The target is a MoaD/ThiS family protein from Desulfurococcaceae.

Target sequence: MPRIIVEYKMWLREKIGKEYEELELSPGSTLADLVTELVSKYSVLKNIMGDHGGTGLITLVNGRTVPSNYVLKDGDKVIVLPPVSGG

Starting nanobody, numbered sequentially along the chain: EVQLVESGGGLVQAGGSLRLSCAASGRTSSIYAMGWFRQAPGKERTFVARISLSVGIRYYADSVKGRFTISRDNAKNTVYLQMNSLKPEDTAIYYCAADLGLNDGDEYNYWGQGTQVTVSS

A model of the two together, with the target as the first chain:
């Protein structure tokens, strides 16, 4: 069972109420699956995805961008950033 | 309306194992996630574990990681909590809860009546 850490950066930390959380995934779970879970759990993330003058959530896996179908692996660190203002 | 019924509690010696079950009935198609909470005498109810029923992502409190496993059946109407390596501090009433997909965190809409777990030293 892959275990990952999700870190919330910038003002997302205060809105979500935590700096990070650990999740256990089913084997084969993708970044898209993770985003689906997080936006379902946190209204601030759902609003960012829905409130889109062309900007969505920014996610980094181990410091880099990956396709949404990237299969998450045990020990992956996913950073969630709000979109850059000015959009 | 959703009804939740816990079972599987009991008395067990430290180091032992128990498996709790929570059967959901009623409008179960509305349930986004199910979880387990526990309340020791004189203490506030605390989070134990959660499973998202759509994608199967699992969350655990730090105090139970590596010892407890949450799971669900294929019909997604029953969730289980496998509790291994039990300690006296795990003694509590264990409650099942159902989250219908409200967008904010730990808010659960329906609660079971609880099942007692007692771990003797």
């Amino acid at each position: 069972m892959p275990r990952i850490i999700v870190e919330y950066k910038m003002w997302l930390r205060e809105k979500i109420g935590k700096e990070y959380e650990e999740l256990e995934l089913s084997p084969g779970s993708t970044l898209a699956d993770l985003v689906t879970e997080l936006v379902s759990k946190y209204s601030v993330l759902k609003n960012i995805m829905g409130d889109h003058g062309g900007t969505g959530l920014i996610t980094l896996v181990n410091g880099r961008t990956v396709p949404s179908n990237y299969v998450l692996k045990d020990g992956d660190k996913v950073i969630v950033l709000p979109p850059v203002s000015g959009g | 309306e959703v009804q939740l019924v816990e079972s599987g509690g009991g008395l067990v010696q430290a180091g032992g194992s128990l498996r709790l079950s929570c059967a959901a009935s009623g409008r179960t198609s509305s349930i986004y996630a199910m979880g387990w909470f526990r309340q020791a005498p004189g203490k506030e109810r605390t989070f134990v574990a959660r499973i998202s029923l759509s994608v199967g992502i699992r969350y655990y409190a730090d105090s139970v990681k590596g010892r407890f496993t949450i799971s669900r059946d294929n019909a997604k109407n029953t969730v289980y909590l496998q509790m291994n390596s039990l300690k006296p501090e795990d003694t509590a009433i264990y409650y099942c809860a159902a989250d219908l997909g409200l967008n904010d965190g730990d808010e659960y809409n329906y609660w079971g009546q609880g099942t007692q777990v007692t771990v003797s030293s």

All structures were computer models, and the effects on binding were predicted from them rather than measured.

## Step 1: positions 55 and 108

Threonine in place of the nanobody's Val55 (CDR2), with phenylalanine in place of Tyr108 (CDR3), was predicted to be beneficial, and both were kept. Valine had only grazed the target, whereas threonine packed against the target's helix residue Glu37 and hydrogen-bonded to it. Position 108 had no stable contact either way. Adding a hydroxyl beside a carboxylate is the likelier explanation, though neither mutation was tested alone.

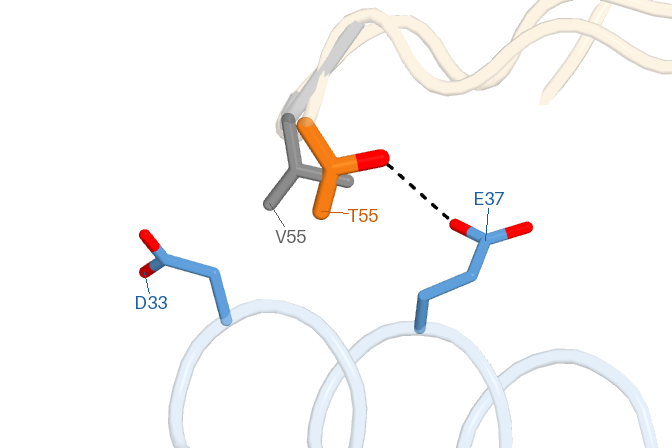
Threonine (orange) in place of Val55 (gray), with target Asp33 and Glu37 (blue). In every panel, a dashed line is a polar contact in that particular model; a bond that most other predictions lack is treated as absent in the text.

## Step 2: position 50

Methionine in place of Arg50 (CDR2) scored far below the best design so far and was discarded. Arginine had packed on target Lys41 despite their shared positive charge. Removing that repulsion looks sensible, but the variant had no reliable binding pose. Arginine may supply a shape or loop support that the contacts do not reveal.

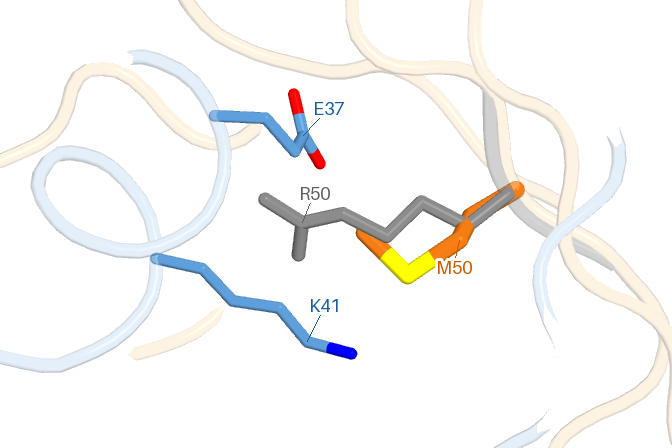
Methionine in place of Arg50, overlaid on the earlier pose, with target Glu37 and Lys41.

## Step 3: positions 50, 59 and 106

Valine in place of Arg50, phenylalanine in place of Tyr59 and leucine in place of Asp106 ranked far lower and were dropped. No credible complex emerged. Besides losing Arg50, the variant lacked the Tyr59 hydroxyl, which had suited target Glu37, and the Asp106 charge that formed salt bridges with target Lys18 and Lys41. Any of these losses could have contributed.

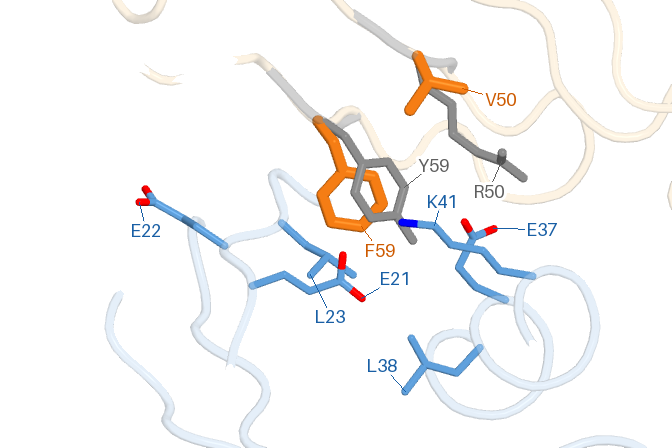
Valine in place of Arg50 and phenylalanine in place of Tyr59, overlaid on the earlier pose, with target Leu23, Glu37 and Lys41.

## Step 4: position 54

Isoleucine in place of Ser54 (CDR2) raised predicted affinity and was carried forward. Neither residue touched the target consistently, so the contacts do not explain the gain.

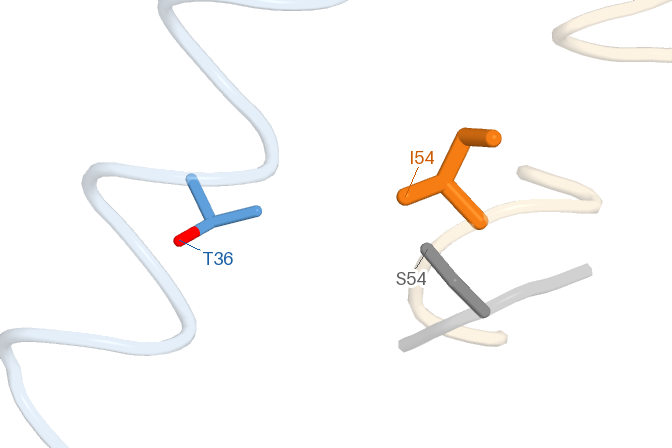
Isoleucine in place of Ser54, with target Thr36.

## Step 5: positions 29, 101 and 103

Aspartate in place of Ser29, arginine in place of Gly101 and tyrosine in place of Asn103 were together predicted to be deleterious and were not kept. Gly101 had only brushed target Ser40. Arginine packed there and hydrogen-bonded to its backbone, but also brought a positive charge near target Lys46, possibly at a cost. Positions 29 and 103 made no lasting contact before or after.

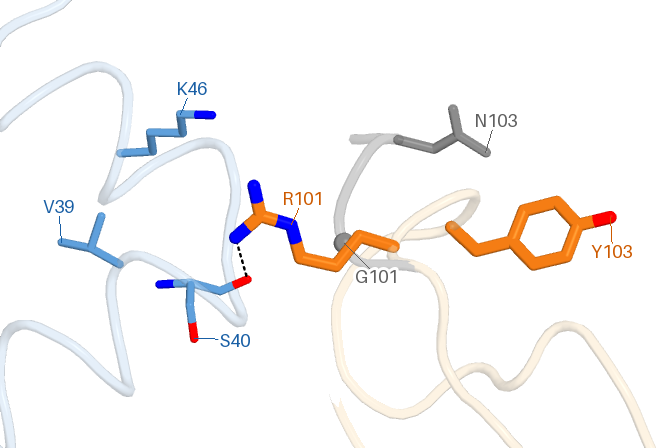
Arginine in place of Gly101 and tyrosine in place of Asn103, with target Val39, Ser40 and Lys46.

## Step 6: positions 31, 100 and 107

With leucine in place of Ile31 (CDR1), lysine in place of Leu100 and asparagine in place of Glu107 (both CDR3), the nanobody ranked higher and became the best design so far. None of these positions engaged the target steadily, before or after. An indirect effect on loop shape or overall charge is possible.

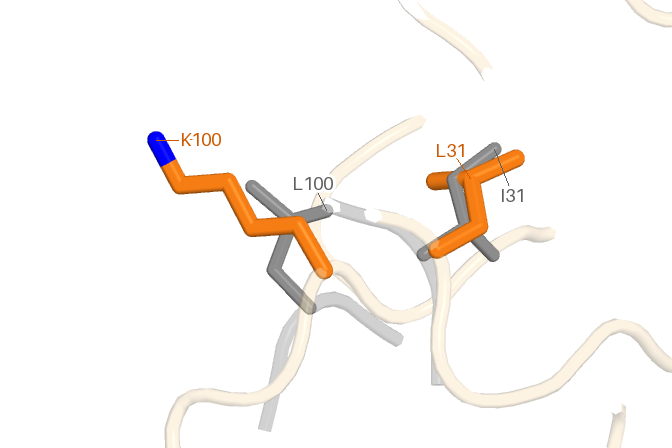
Leucine in place of Ile31 and lysine in place of Leu100, with no target residue close enough to draw.

## Step 7: positions 50 and 102

Aspartate in place of Arg50, plus tyrosine in place of Leu102, gave much lower predicted affinity, and both were rejected. Aspartate might have been expected to attract target Lys41, yet the model found no dependable pose. Leu102 had no stable contact to lose, so suspicion falls on replacing Arg50, though the tyrosine cannot be excluded.

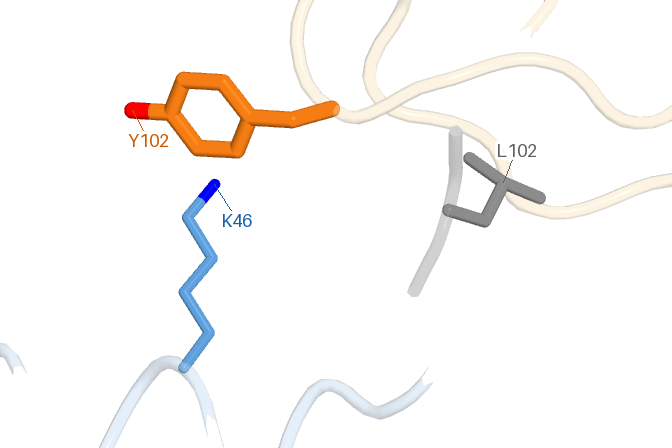
Tyrosine in place of Leu102, overlaid on the earlier pose, with target Lys46.

## Step 8: position 52

Phenylalanine in place of Ser52 (CDR2) was predicted to be strongly deleterious, so serine stayed. Its hydrogen bond to target Glu37 gave way to ring packing on Glu37 and Lys41, and the nanobody shifted. New contacts formed along the target helix, but the nanobody's Arg58 lost its backbone hydrogen bond to target Glu24, while Arg50 and Ile57 lost packing. The ring was probably too large for this site.

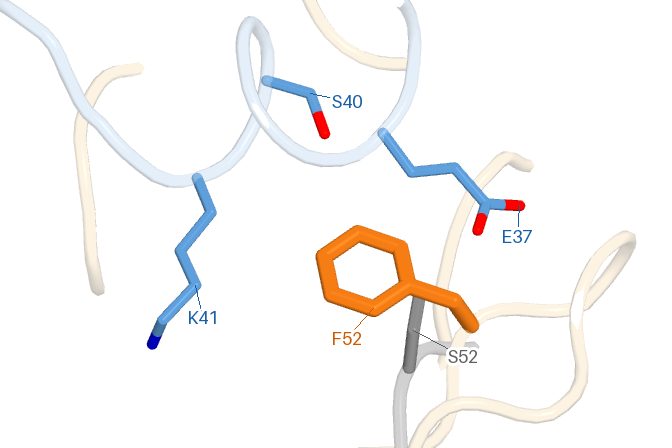
Phenylalanine in place of Ser52, with target Glu37, Ser40 and Lys41.

## Step 9: position 105

Tyrosine in place of Gly105 (CDR3) scored far below the best design so far and was set aside. Glycine had made a backbone hydrogen bond with target Lys41. Tyrosine lost it and lay against target Gly17, while the nanobody's Tyr59 also stopped packing on Lys41. Glycine's small size and flexibility probably let the loop approach closely.

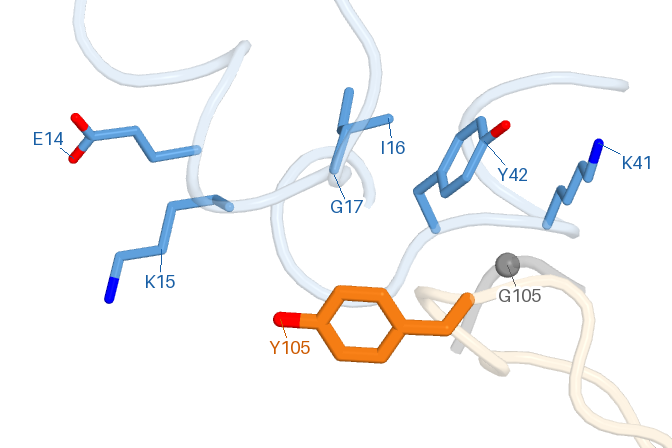
Tyrosine in place of Gly105, with target Gly17, Lys41 and Tyr42.

## Step 10: positions 101 and 103

Tyrosine in place of both Gly101 and Asn103 ranked much lower and was not adopted. In the best design so far, Asn103 had by now settled against target Ser43, with packing and backbone hydrogen bonds, while Gly101 made no regular contact. The variant could not be placed with confidence, perhaps because the loop could not accommodate both rings.

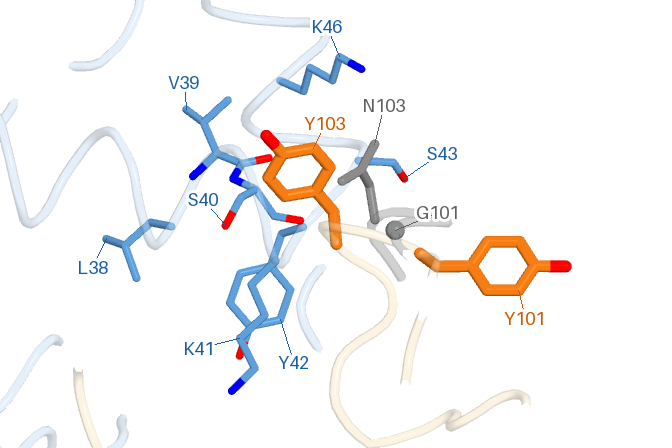
Tyrosines in place of Gly101 and Asn103, overlaid on the earlier pose, with target Ser40, Ser43 and Lys46.

## Step 11: positions 103 and 106

Predicted affinity fell sharply with tyrosine in place of Asn103 and serine in place of Asp106, and neither was retained. No convincing pose remained. Serine cannot reproduce aspartate's salt bridges to target Lys18 and Lys41, a plausible cause, although the residue contacting target Ser43 changed too.

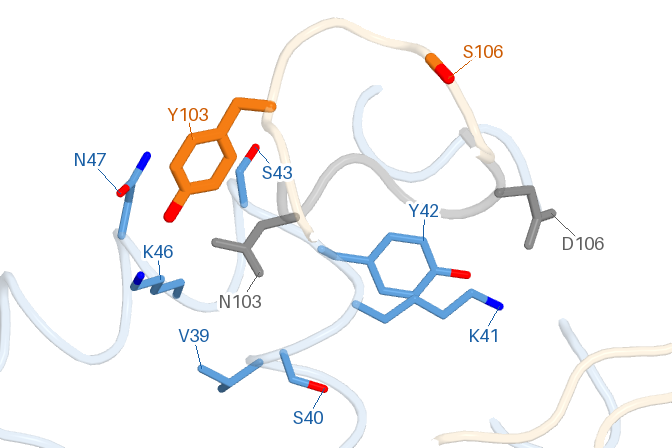
Tyrosine in place of Asn103 and serine in place of Asp106, overlaid on the earlier pose, with target Lys41 and Ser43.

## Step 12: positions 50 and 103

Tyrosine in place of Arg50 and glutamate in place of Asn103 scored far lower and were discarded. The mutations replaced residues contacting target Lys41 and Ser43, respectively, and left the pose uncertain. Losing Arg50 had been enough for that in step 2, so this says little about glutamate.

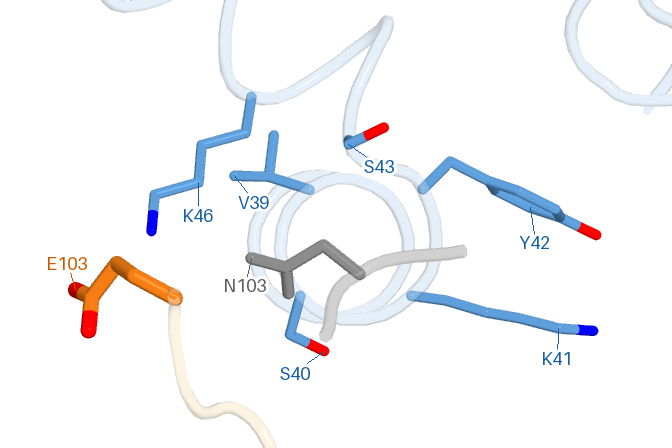
Glutamate in place of Asn103, overlaid on the earlier pose, with target Ser40, Ser43 and Lys46.

## Step 13: positions 101 to 103

Arginine in place of Gly101, glycine in place of Leu102 and tyrosine in place of Asn103 scored above the best design so far, and all were kept. Where asparagine had engaged only target Ser43, tyrosine spread across Val39, Ser40, Ser43 and Lys46, with backbone hydrogen bonds to both serines. Arg101 made no steady contact, and Gly102 merely skimmed Ser40.

The same arginine and tyrosine had appeared in step 5, where the ring found no partner. Glycine may have freed the loop to seat it, although the two designs also differed elsewhere.

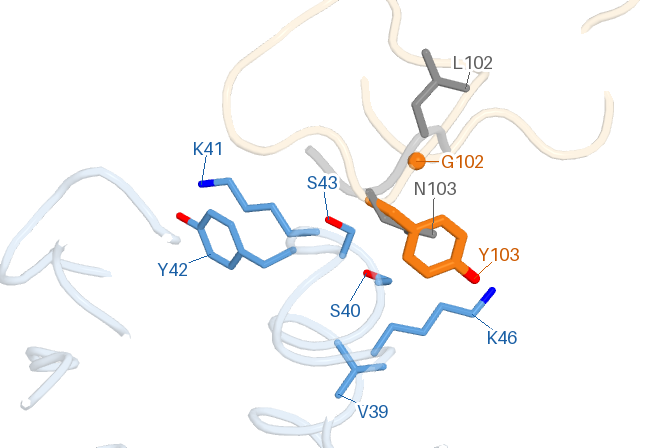
Glycine in place of Leu102 and tyrosine in place of Asn103, with target Val39, Ser40, Ser43 and Lys46.

## Step 14: position 103

Leucine in place of Tyr103 ranked lower, so tyrosine remained. Leucine still packed on target Ser40, Ser43 and Lys46, but lost Val39 and the backbone hydrogen bond to Ser43. A flat ring seems to fit this surface better than a branched aliphatic chain.

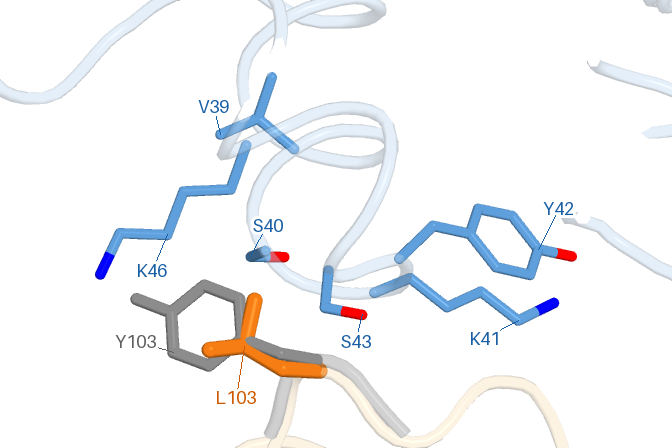
Leucine in place of Tyr103, with target Val39, Ser40, Ser43 and Lys46.

## Step 15: positions 55 and 105

Lysine in place of Thr55, with proline in place of Gly105, was predicted to be highly deleterious and was dropped. Lysine traded the hydrogen bond to target Glu37 for a salt bridge to Asp33. Proline packed on target Lys41 and Tyr42, but it has no backbone NH, and the hydrogen bond to Lys41 disappeared. The nanobody's Tyr103 also let go of target Val39 and Ser40. The new contacts apparently could not offset these losses.

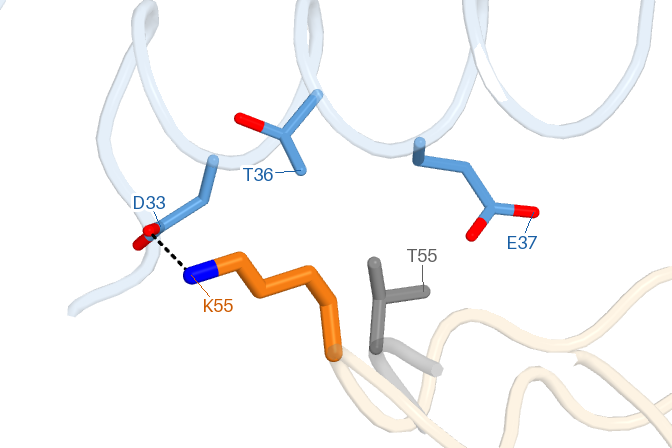
Lysine in place of Thr55, with target Asp33, Thr36 and Glu37.

## Step 16: positions 54 and 103

Valine in place of Ile54 and histidine in place of Tyr103 were predicted to be roughly neutral and were not carried forward. Valine, like isoleucine, only grazed target Thr36 and Ser40. Histidine preserved both backbone hydrogen bonds and most of the packing, and added hydrogen bonds to the backbone of target Val39 and Ser40. These may have compensated for its smaller ring.

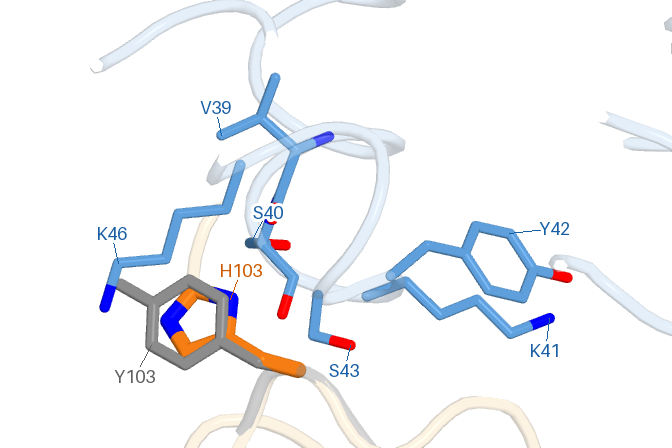
Histidine in place of Tyr103, with target Val39, Ser40, Ser43 and Lys46.

## Step 17: positions 57, 105 and 106

Tyrosine in place of Ile57, methionine in place of Gly105 and arginine in place of Asp106 ranked far lower and were rejected. The variant had no trustworthy pose. Ile57 had nestled against target Leu23, Leu25 and Glu37, where a ring may not fit. Methionine added bulk where glycine had bonded to target Lys41, and arginine reversed the charge facing target Lys18 and Lys41. Their effects cannot be separated.

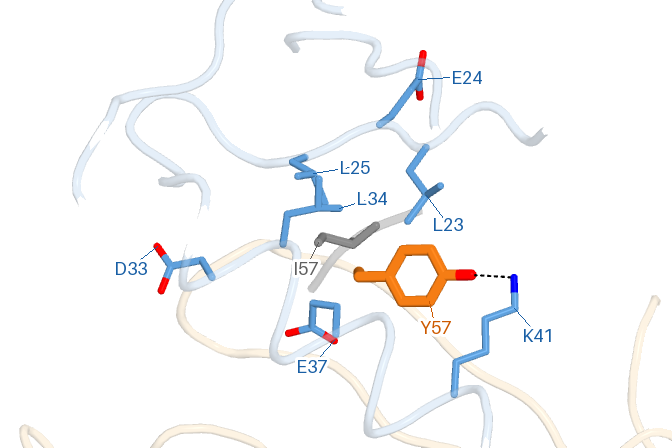
Tyrosine in place of Ile57, overlaid on the earlier pose, with target Leu23, Leu25 and Glu37.

## Step 18: positions 55, 103 and 104

Isoleucine in place of Thr55, aspartate in place of Tyr103 and tyrosine in place of Asp104 lowered predicted affinity greatly and were not kept. The model could not settle on a complex. The hydroxyl facing target Glu37 and the ring covering target Val39 were both gone, and Asp104's backbone hydrogen bond to target Lys41 may have been disturbed too.

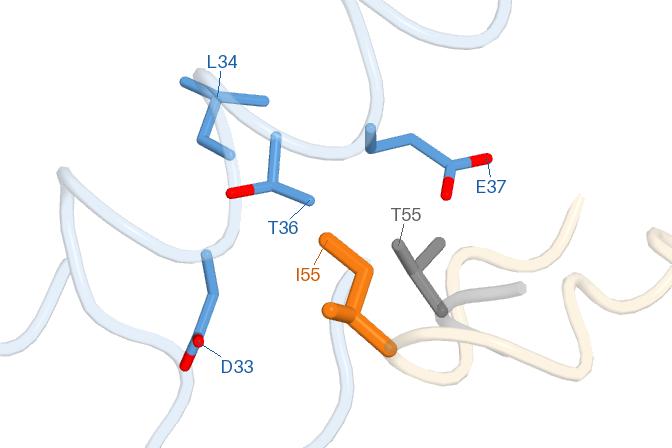
Isoleucine in place of Thr55, overlaid on the earlier pose, with target Asp33, Thr36 and Glu37.

## What the predictions favor

The best design overall came from step 13 and combined the mutations of steps 1, 4, 6 and 13. It ranked far above the start, with a confidently predicted interface.

Final sequence: EVQLVESGGGLVQAGGSLRLSCAASGRTSSLYAMGWFRQAPGKERTFVARISLITGIRYYADSVKGRFTISRDNAKNTVYLQMNSLKPEDTAIYYCAADKRGYDGDNFNYWGQGTQVTVSS

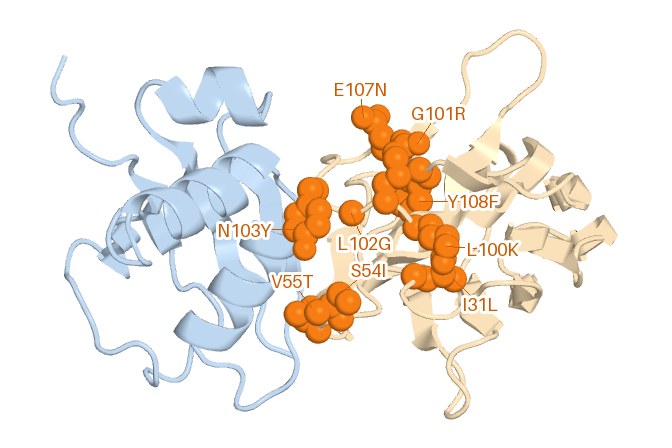
The final complex, with the target pale blue, the nanobody pale orange and mutated side chains as orange spheres.

Around CDR2, the predictions favor hydroxyls for target Glu37, supplied by the nanobody's Ser52, Thr55 and Tyr59, and a compact hydrophobic residue like Ile57 against target Leu23 and Leu25. The target's acidic strand takes a backbone hydrogen bond and a salt bridge from Arg58 at Glu24, and a salt bridge from framework Lys65 at Glu22.

In CDR3, they favor tyrosine, or possibly histidine, at 103 over target Val39, Ser40, Ser43 and Lys46, perhaps helped by glycine at 102. The backbones of Asp104 and Gly105 hold target Lys41, and an acid at 106 pairs with target Lys18 and Lys41.

They argue against bulk at nanobody positions 52 and 105 and, less directly, against removing the charge at 106. They also argue against replacing Arg50: despite its like-charged neighbor, target Lys41, every variant without it lost a reliable pose.